The target is a calcium-binding protein from Actinomycetes: MTSLSDAELDALVEQAIVDAYDEREQHAAFHALLEEHLIMPFQTSVLGVQVTVTKIDTSPGGEIVGICTRGKHRQAIGILSLPLPTPRPVGAEWIDAYRHWAC

The starting binder is a nanobody: QLQLVETGGGLVKPGGSLRLSCVVSGFTVSSYRMAWVRQAPGKELEWVSDINEVIGTIYYADSVKGRFTISTDNAKNTLYLQMSSLKPEDTAVYYCARVRPRPGYYEYYWGQGTQVTVSS

The site on the target is mostly helical. It combines acidic residues (Asp6, Asp10, Glu14, Glu23), nonpolar ones (Ala7, Ala11, Val13, Ile17, Val18), Gln15, Gln26 and the end of the chain, His100 to Cys103. Numbering runs sequentially along each chain and follows no antibody scheme.

All structures and outcomes here are computed rather than measured, with each effect judged by comparing how predicted interfaces score. Every substitution is in the binder, and each mutant is built on the reference, the best design so far, which it replaces only if superior. The first reference is the starting nanobody, which has no reliable placement on the target, so its contacts are unknown.

Problem: What does aspartate in place of Pro103, in CDR3, do?

Solution: Computed binding goes down. Added negative charge may suit this acidic target poorly, but there is no dependable pose to confirm it.

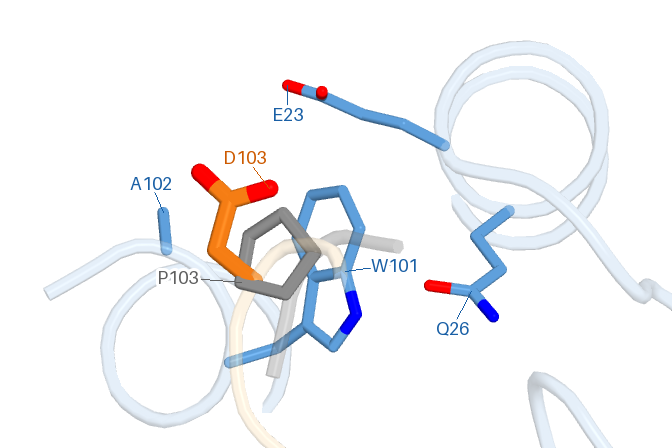
Aspartate in place of Pro103, with the old side chain gray, the new one orange, and target Glu23, Gln26, Trp101 and Ala102 blue. Throughout, dashed lines are the polar contacts of just the one model drawn; a bond that most other predictions lack is treated as absent in the text.

Problem: How does a mutant fare with tyrosine in place of Asn52 in CDR2 and glutamate in place of Arg102 in CDR3?

Solution: It is inferior by the score, and its position is uncertain. The effects of the added bulk and the charge reversal cannot be separated.

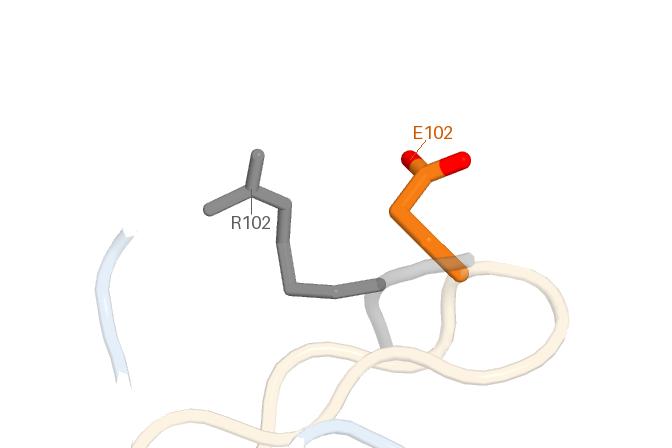
Glutamate in place of Arg102, with the old binder overlaid on the new pose and no target residue close enough to draw.

Problem: What follows from aspartate in place of Tyr32, in CDR1?

Solution: The substitution is predicted to be harmful. Losing the broad aromatic surface may matter, though no trustworthy contacts show this.

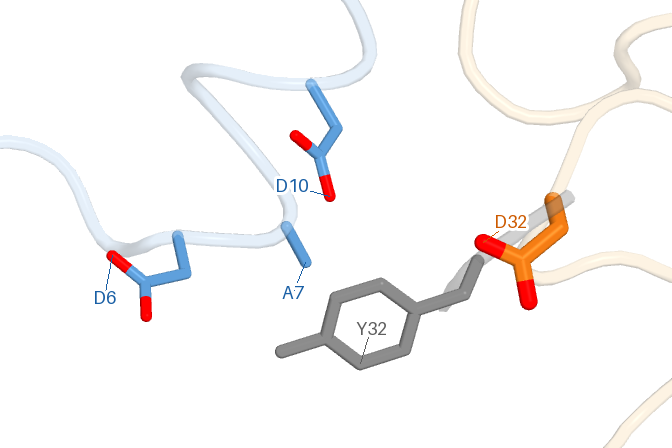
Aspartate in place of Tyr32, beside target Asp6, Ala7 and Asp10.

Problem: And the longer glutamate in place of Tyr32?

Solution: Computed binding falls here too, with the pose still unsettled. Extra reach apparently does not make an acid a good replacement for the ring.

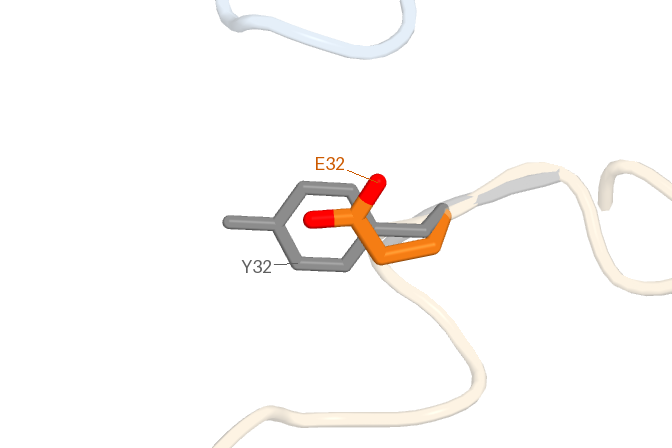
Glutamate in place of Tyr32, with the old binder superposed on the new pose and no target residue nearby.

Problem: What if aspartate in place of Tyr32 comes with proline in place of Val54, in CDR2?

Solution: The pair is predicted to be damaging and gives no clear pose. The aspartate is already unfavorable alone, so proline's share is unknown.

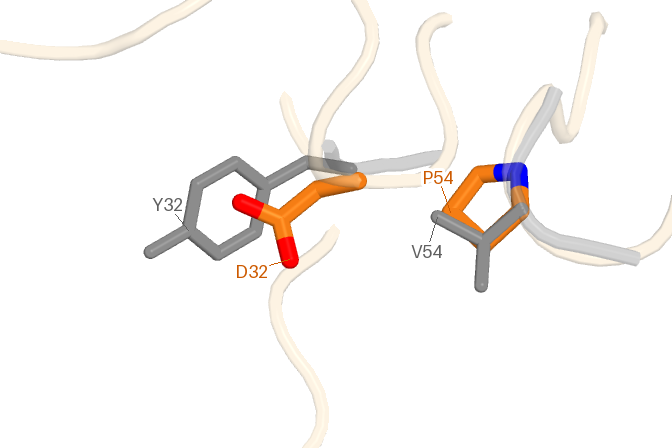
Aspartate in place of Tyr32 and proline in place of Val54, with the old binder overlaid on the new pose and no target residue in range.

Problem: How does CDR3 respond to lysines in place of Pro101 and Pro103?

Solution: By the score, this mutant is inferior. Positive charge might seem to suit an acidic site, but removing two prolines may loosen the loop; no reliable contacts settle the matter.

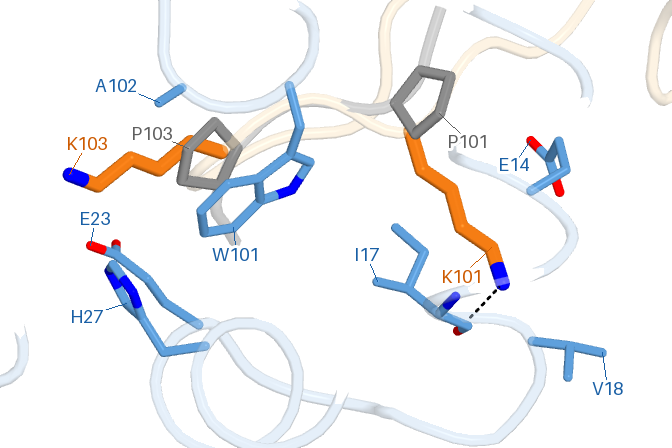
Lysines in place of Pro101 and Pro103, among target residues including Glu14, Ile17, Glu23 and Trp101.

Problem: What is the effect of histidine in place of Gly104, in CDR3?

Solution: It is predicted to be harmful. The placement stays uncertain, but the loop may need the backbone freedom of glycine.

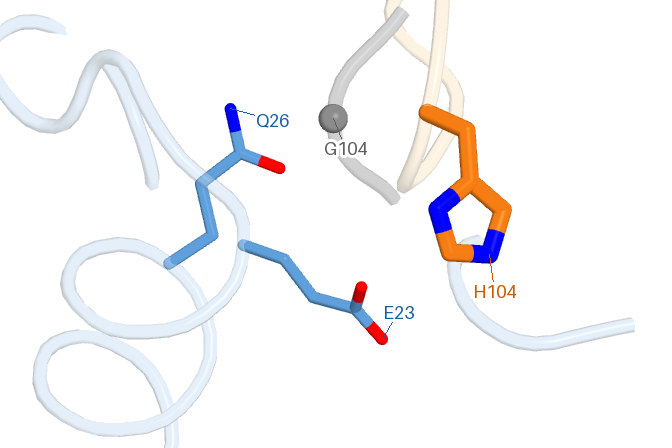
Histidine in place of Gly104, with target Glu23 and Gln26.

Problem: What comes of valine in place of Ile55 in CDR2, together with leucine in place of Pro101?

Solution: Computed binding drops. Both positions stay nonpolar, and without a credible pose the contacts offer no explanation.

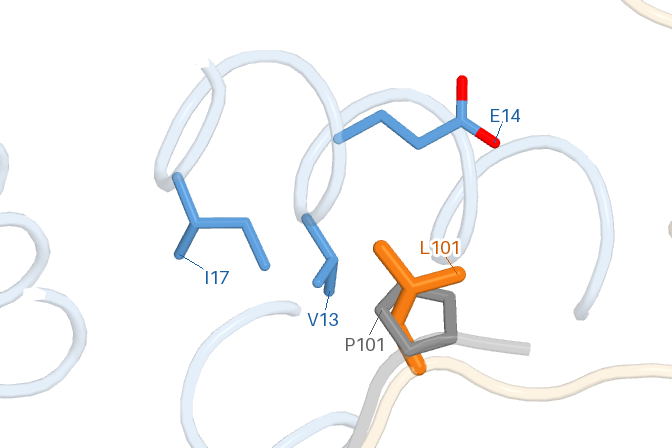
Leucine in place of Pro101, near target Val13, Glu14 and Ile17.

Problem: How does isoleucine in place of Gly104 fare?

Solution: The mutant is inferior by the score and has no firm placement. A branched side chain restricts the backbone, which again suggests a need for glycine.

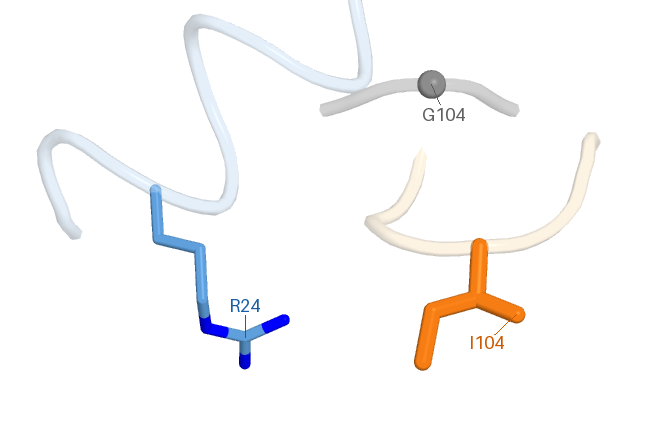
Isoleucine in place of Gly104, near target Arg24, with the old binder overlaid on the new pose.

Problem: What does tryptophan in place of Val54 do?

Solution: It is predicted to be damaging. The ring may be too large for this position, although the pose is too doubtful to say.

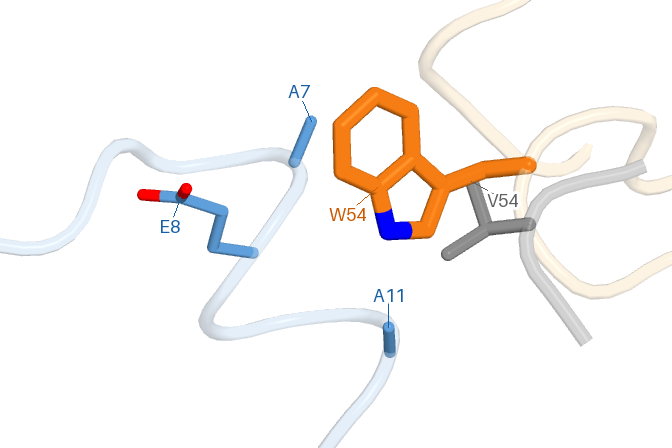
Tryptophan in place of Val54, with target Ala7, Glu8 and Ala11.

Problem: What about aspartate in place of Pro101 with arginine in place of Pro103?

Solution: Computed binding goes down, and no dependable contacts emerge. As with the lysines, exchanging both rigid rings for charged groups seems unfavorable.

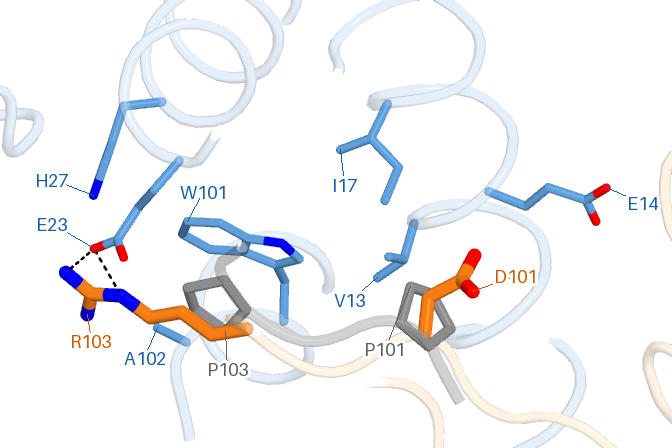
Aspartate in place of Pro101 and arginine in place of Pro103, among target residues including Glu14, Ile17, Glu23 and Trp101.

Problem: What happens with isoleucine in place of Arg100, in CDR3?

Solution: This is predicted to be harmful. The pose is unresolved, but the loss of positive charge and hydrogen-bond donors is a plausible cause.

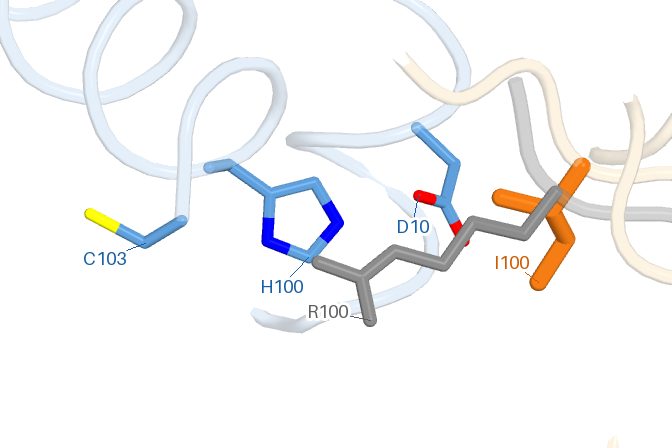
Isoleucine in place of Arg100, beside target Asp10, His100 and Cys103.

Problem: How does aspartate in place of Gly104 compare with the reference?

Solution: It is inferior by the score, again without a clear pose. Three chemically different replacements all lose, suggesting that this position is best without a side chain.

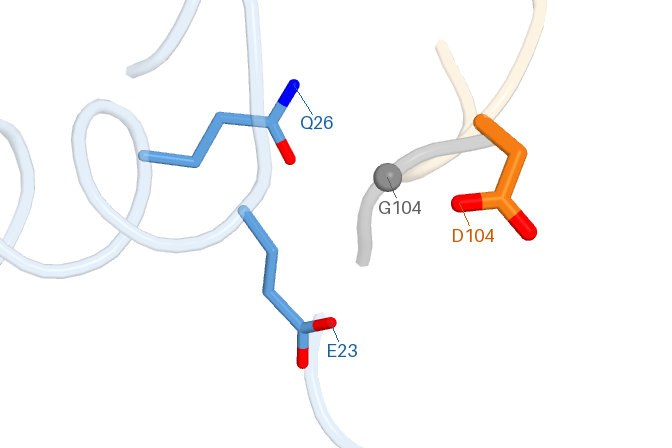
Aspartate in place of Gly104, with target Glu23 and Gln26.

Problem: What results from isoleucine in place of Arg102?

Solution: Computed binding declines. Arginine's charge or hydrogen bonding may be useful here, though no reliable contacts demonstrate it.

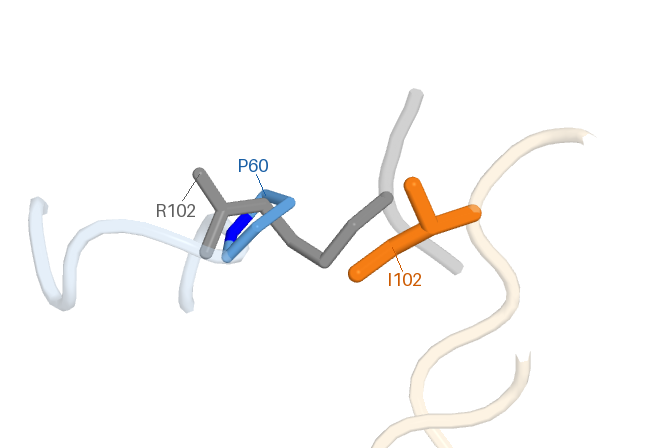
Isoleucine in place of Arg102, near target Pro60, with the old binder superposed on the new pose.

Problem: What do serine in place of Ile55 and glutamine in place of Arg100 do together?

Solution: They are predicted to be damaging, and the placement remains doubtful. Either the lost nonpolar surface or the lost charge could be responsible. The starting nanobody is still the reference.

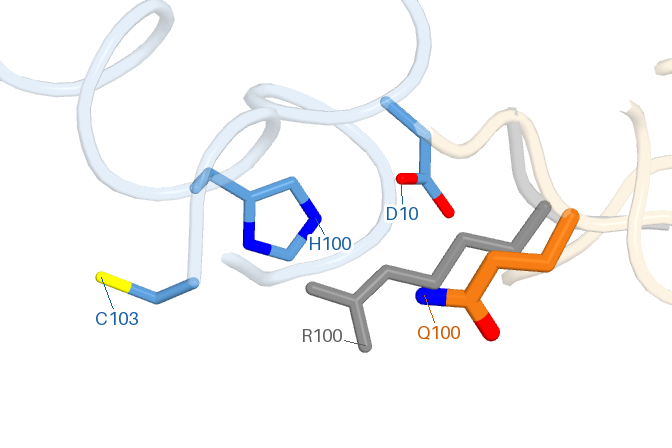
Glutamine in place of Arg100, with target Asp10, His100 and Cys103.

Problem: What comes of serine in place of Asn52 with valine in place of Ile55?

Solution: The mutant is superior by the score and becomes the reference, carrying both substitutions forward. It has a credible pose, in which Ser52 hydrogen-bonds to target Glu14 and Val55 rests against target Glu14 and Val18. The shorter side chains may let CDR2 sit closer to the helix, but this comparison cannot credit either one alone.

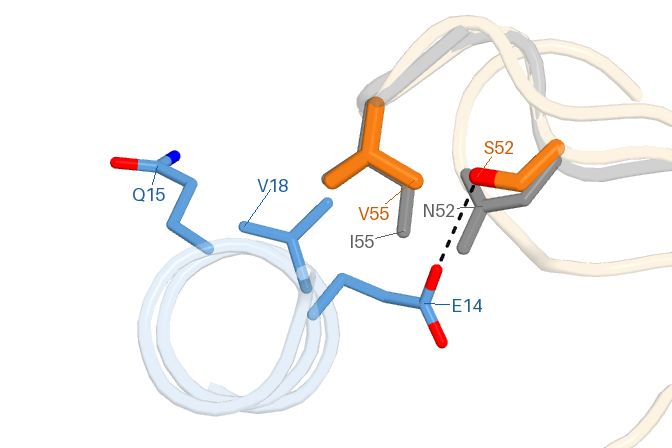
Serine in place of Asn52 and valine in place of Ile55, near target Glu14, Gln15 and Val18, with the old binder overlaid on the new pose.

Problem: In this reference, binder Pro101 touches target Ile17. What does leucine in place of Pro101 do?

Solution: Computed binding goes up sharply, and the substitution is kept. Leu101 lies against target Val13 and Glu14 as well as Ile17. The binder backbone also gains hydrogen bonds, from Arg102 to target Trp101 and from Gly104 to target Gln26. Leucine probably covers the nonpolar patch more fully while letting the loop settle.

Context matters, because the earlier mutant with Val55 and Leu101 is inferior to the start and differs from this one only in retaining Asn52. Leucine's benefit therefore seems to depend on Ser52, perhaps because serine helps seat the nanobody.

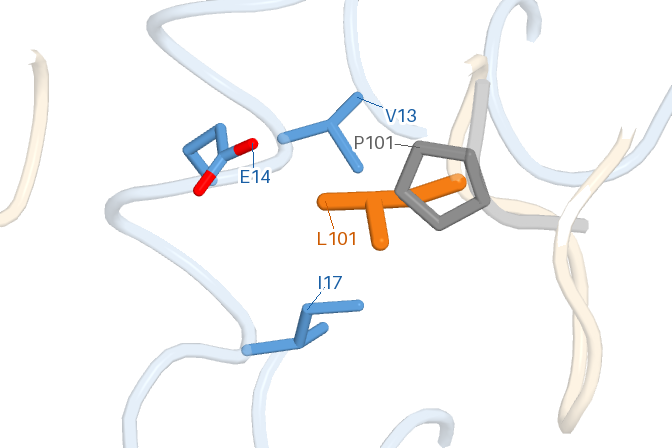
Leucine in place of Pro101, with target Val13, Glu14 and Ile17.

The best design overall carries Ser52, Val55 and Leu101: QLQLVETGGGLVKPGGSLRLSCVVSGFTVSSYRMAWVRQAPGKELEWVSDISEVVGTIYYADSVKGRFTISTDNAKNTLYLQMSSLKPEDTAVYYCARVRLRPGYYEYYWGQGTQVTVSS

It is far superior to the start by the score, and its interface is predicted with moderate confidence.

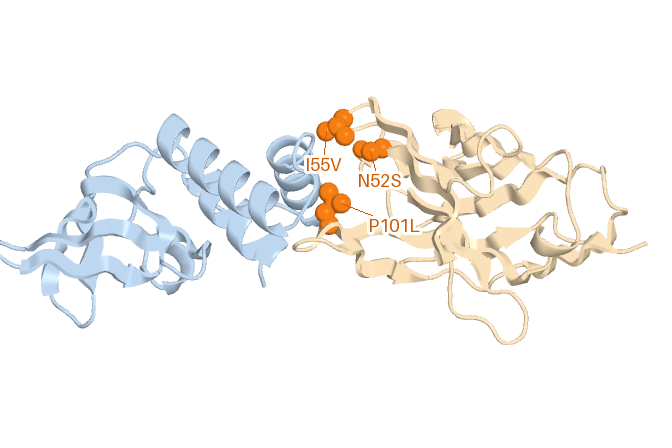
The whole final complex, with the target pale blue, the binder pale orange and the side chains that differ from the start as orange spheres.

The predictions favor a binder that surrounds target Glu14 and covers the nonpolar residues beside it. Binder Arg33 supplies a salt bridge to that glutamate, and the small Ser52 a hydrogen bond. With serine present, leucine at binder position 101 suits target Val13 and Ile17. Compact nonpolar side chains fit in CDR2, where Val54 meets target Ala11 and Glu14, and Val55 meets target Glu14, Gln15 and Val18.

Around this center, they favor keeping the original residues. The aromatic Tyr32 lies against target Asp6, Ala7 and Asp10 and hydrogen-bonds to the backbone of Ala7. Arg100 and Arg102 donate hydrogen bonds to the target backbone from His100 to Cys103. Pro103 nestles against target Glu23, Trp101 and Ala102, while Gly104 reaches target Gln26 through its backbone.

They disfavor acids at binder positions 32 and 103, tryptophan at 54, isoleucine at 100 or 102, charged pairs at 101 and 103, and replacing Gly104. These cautions are less certain, since all come from mutants without a reliable pose.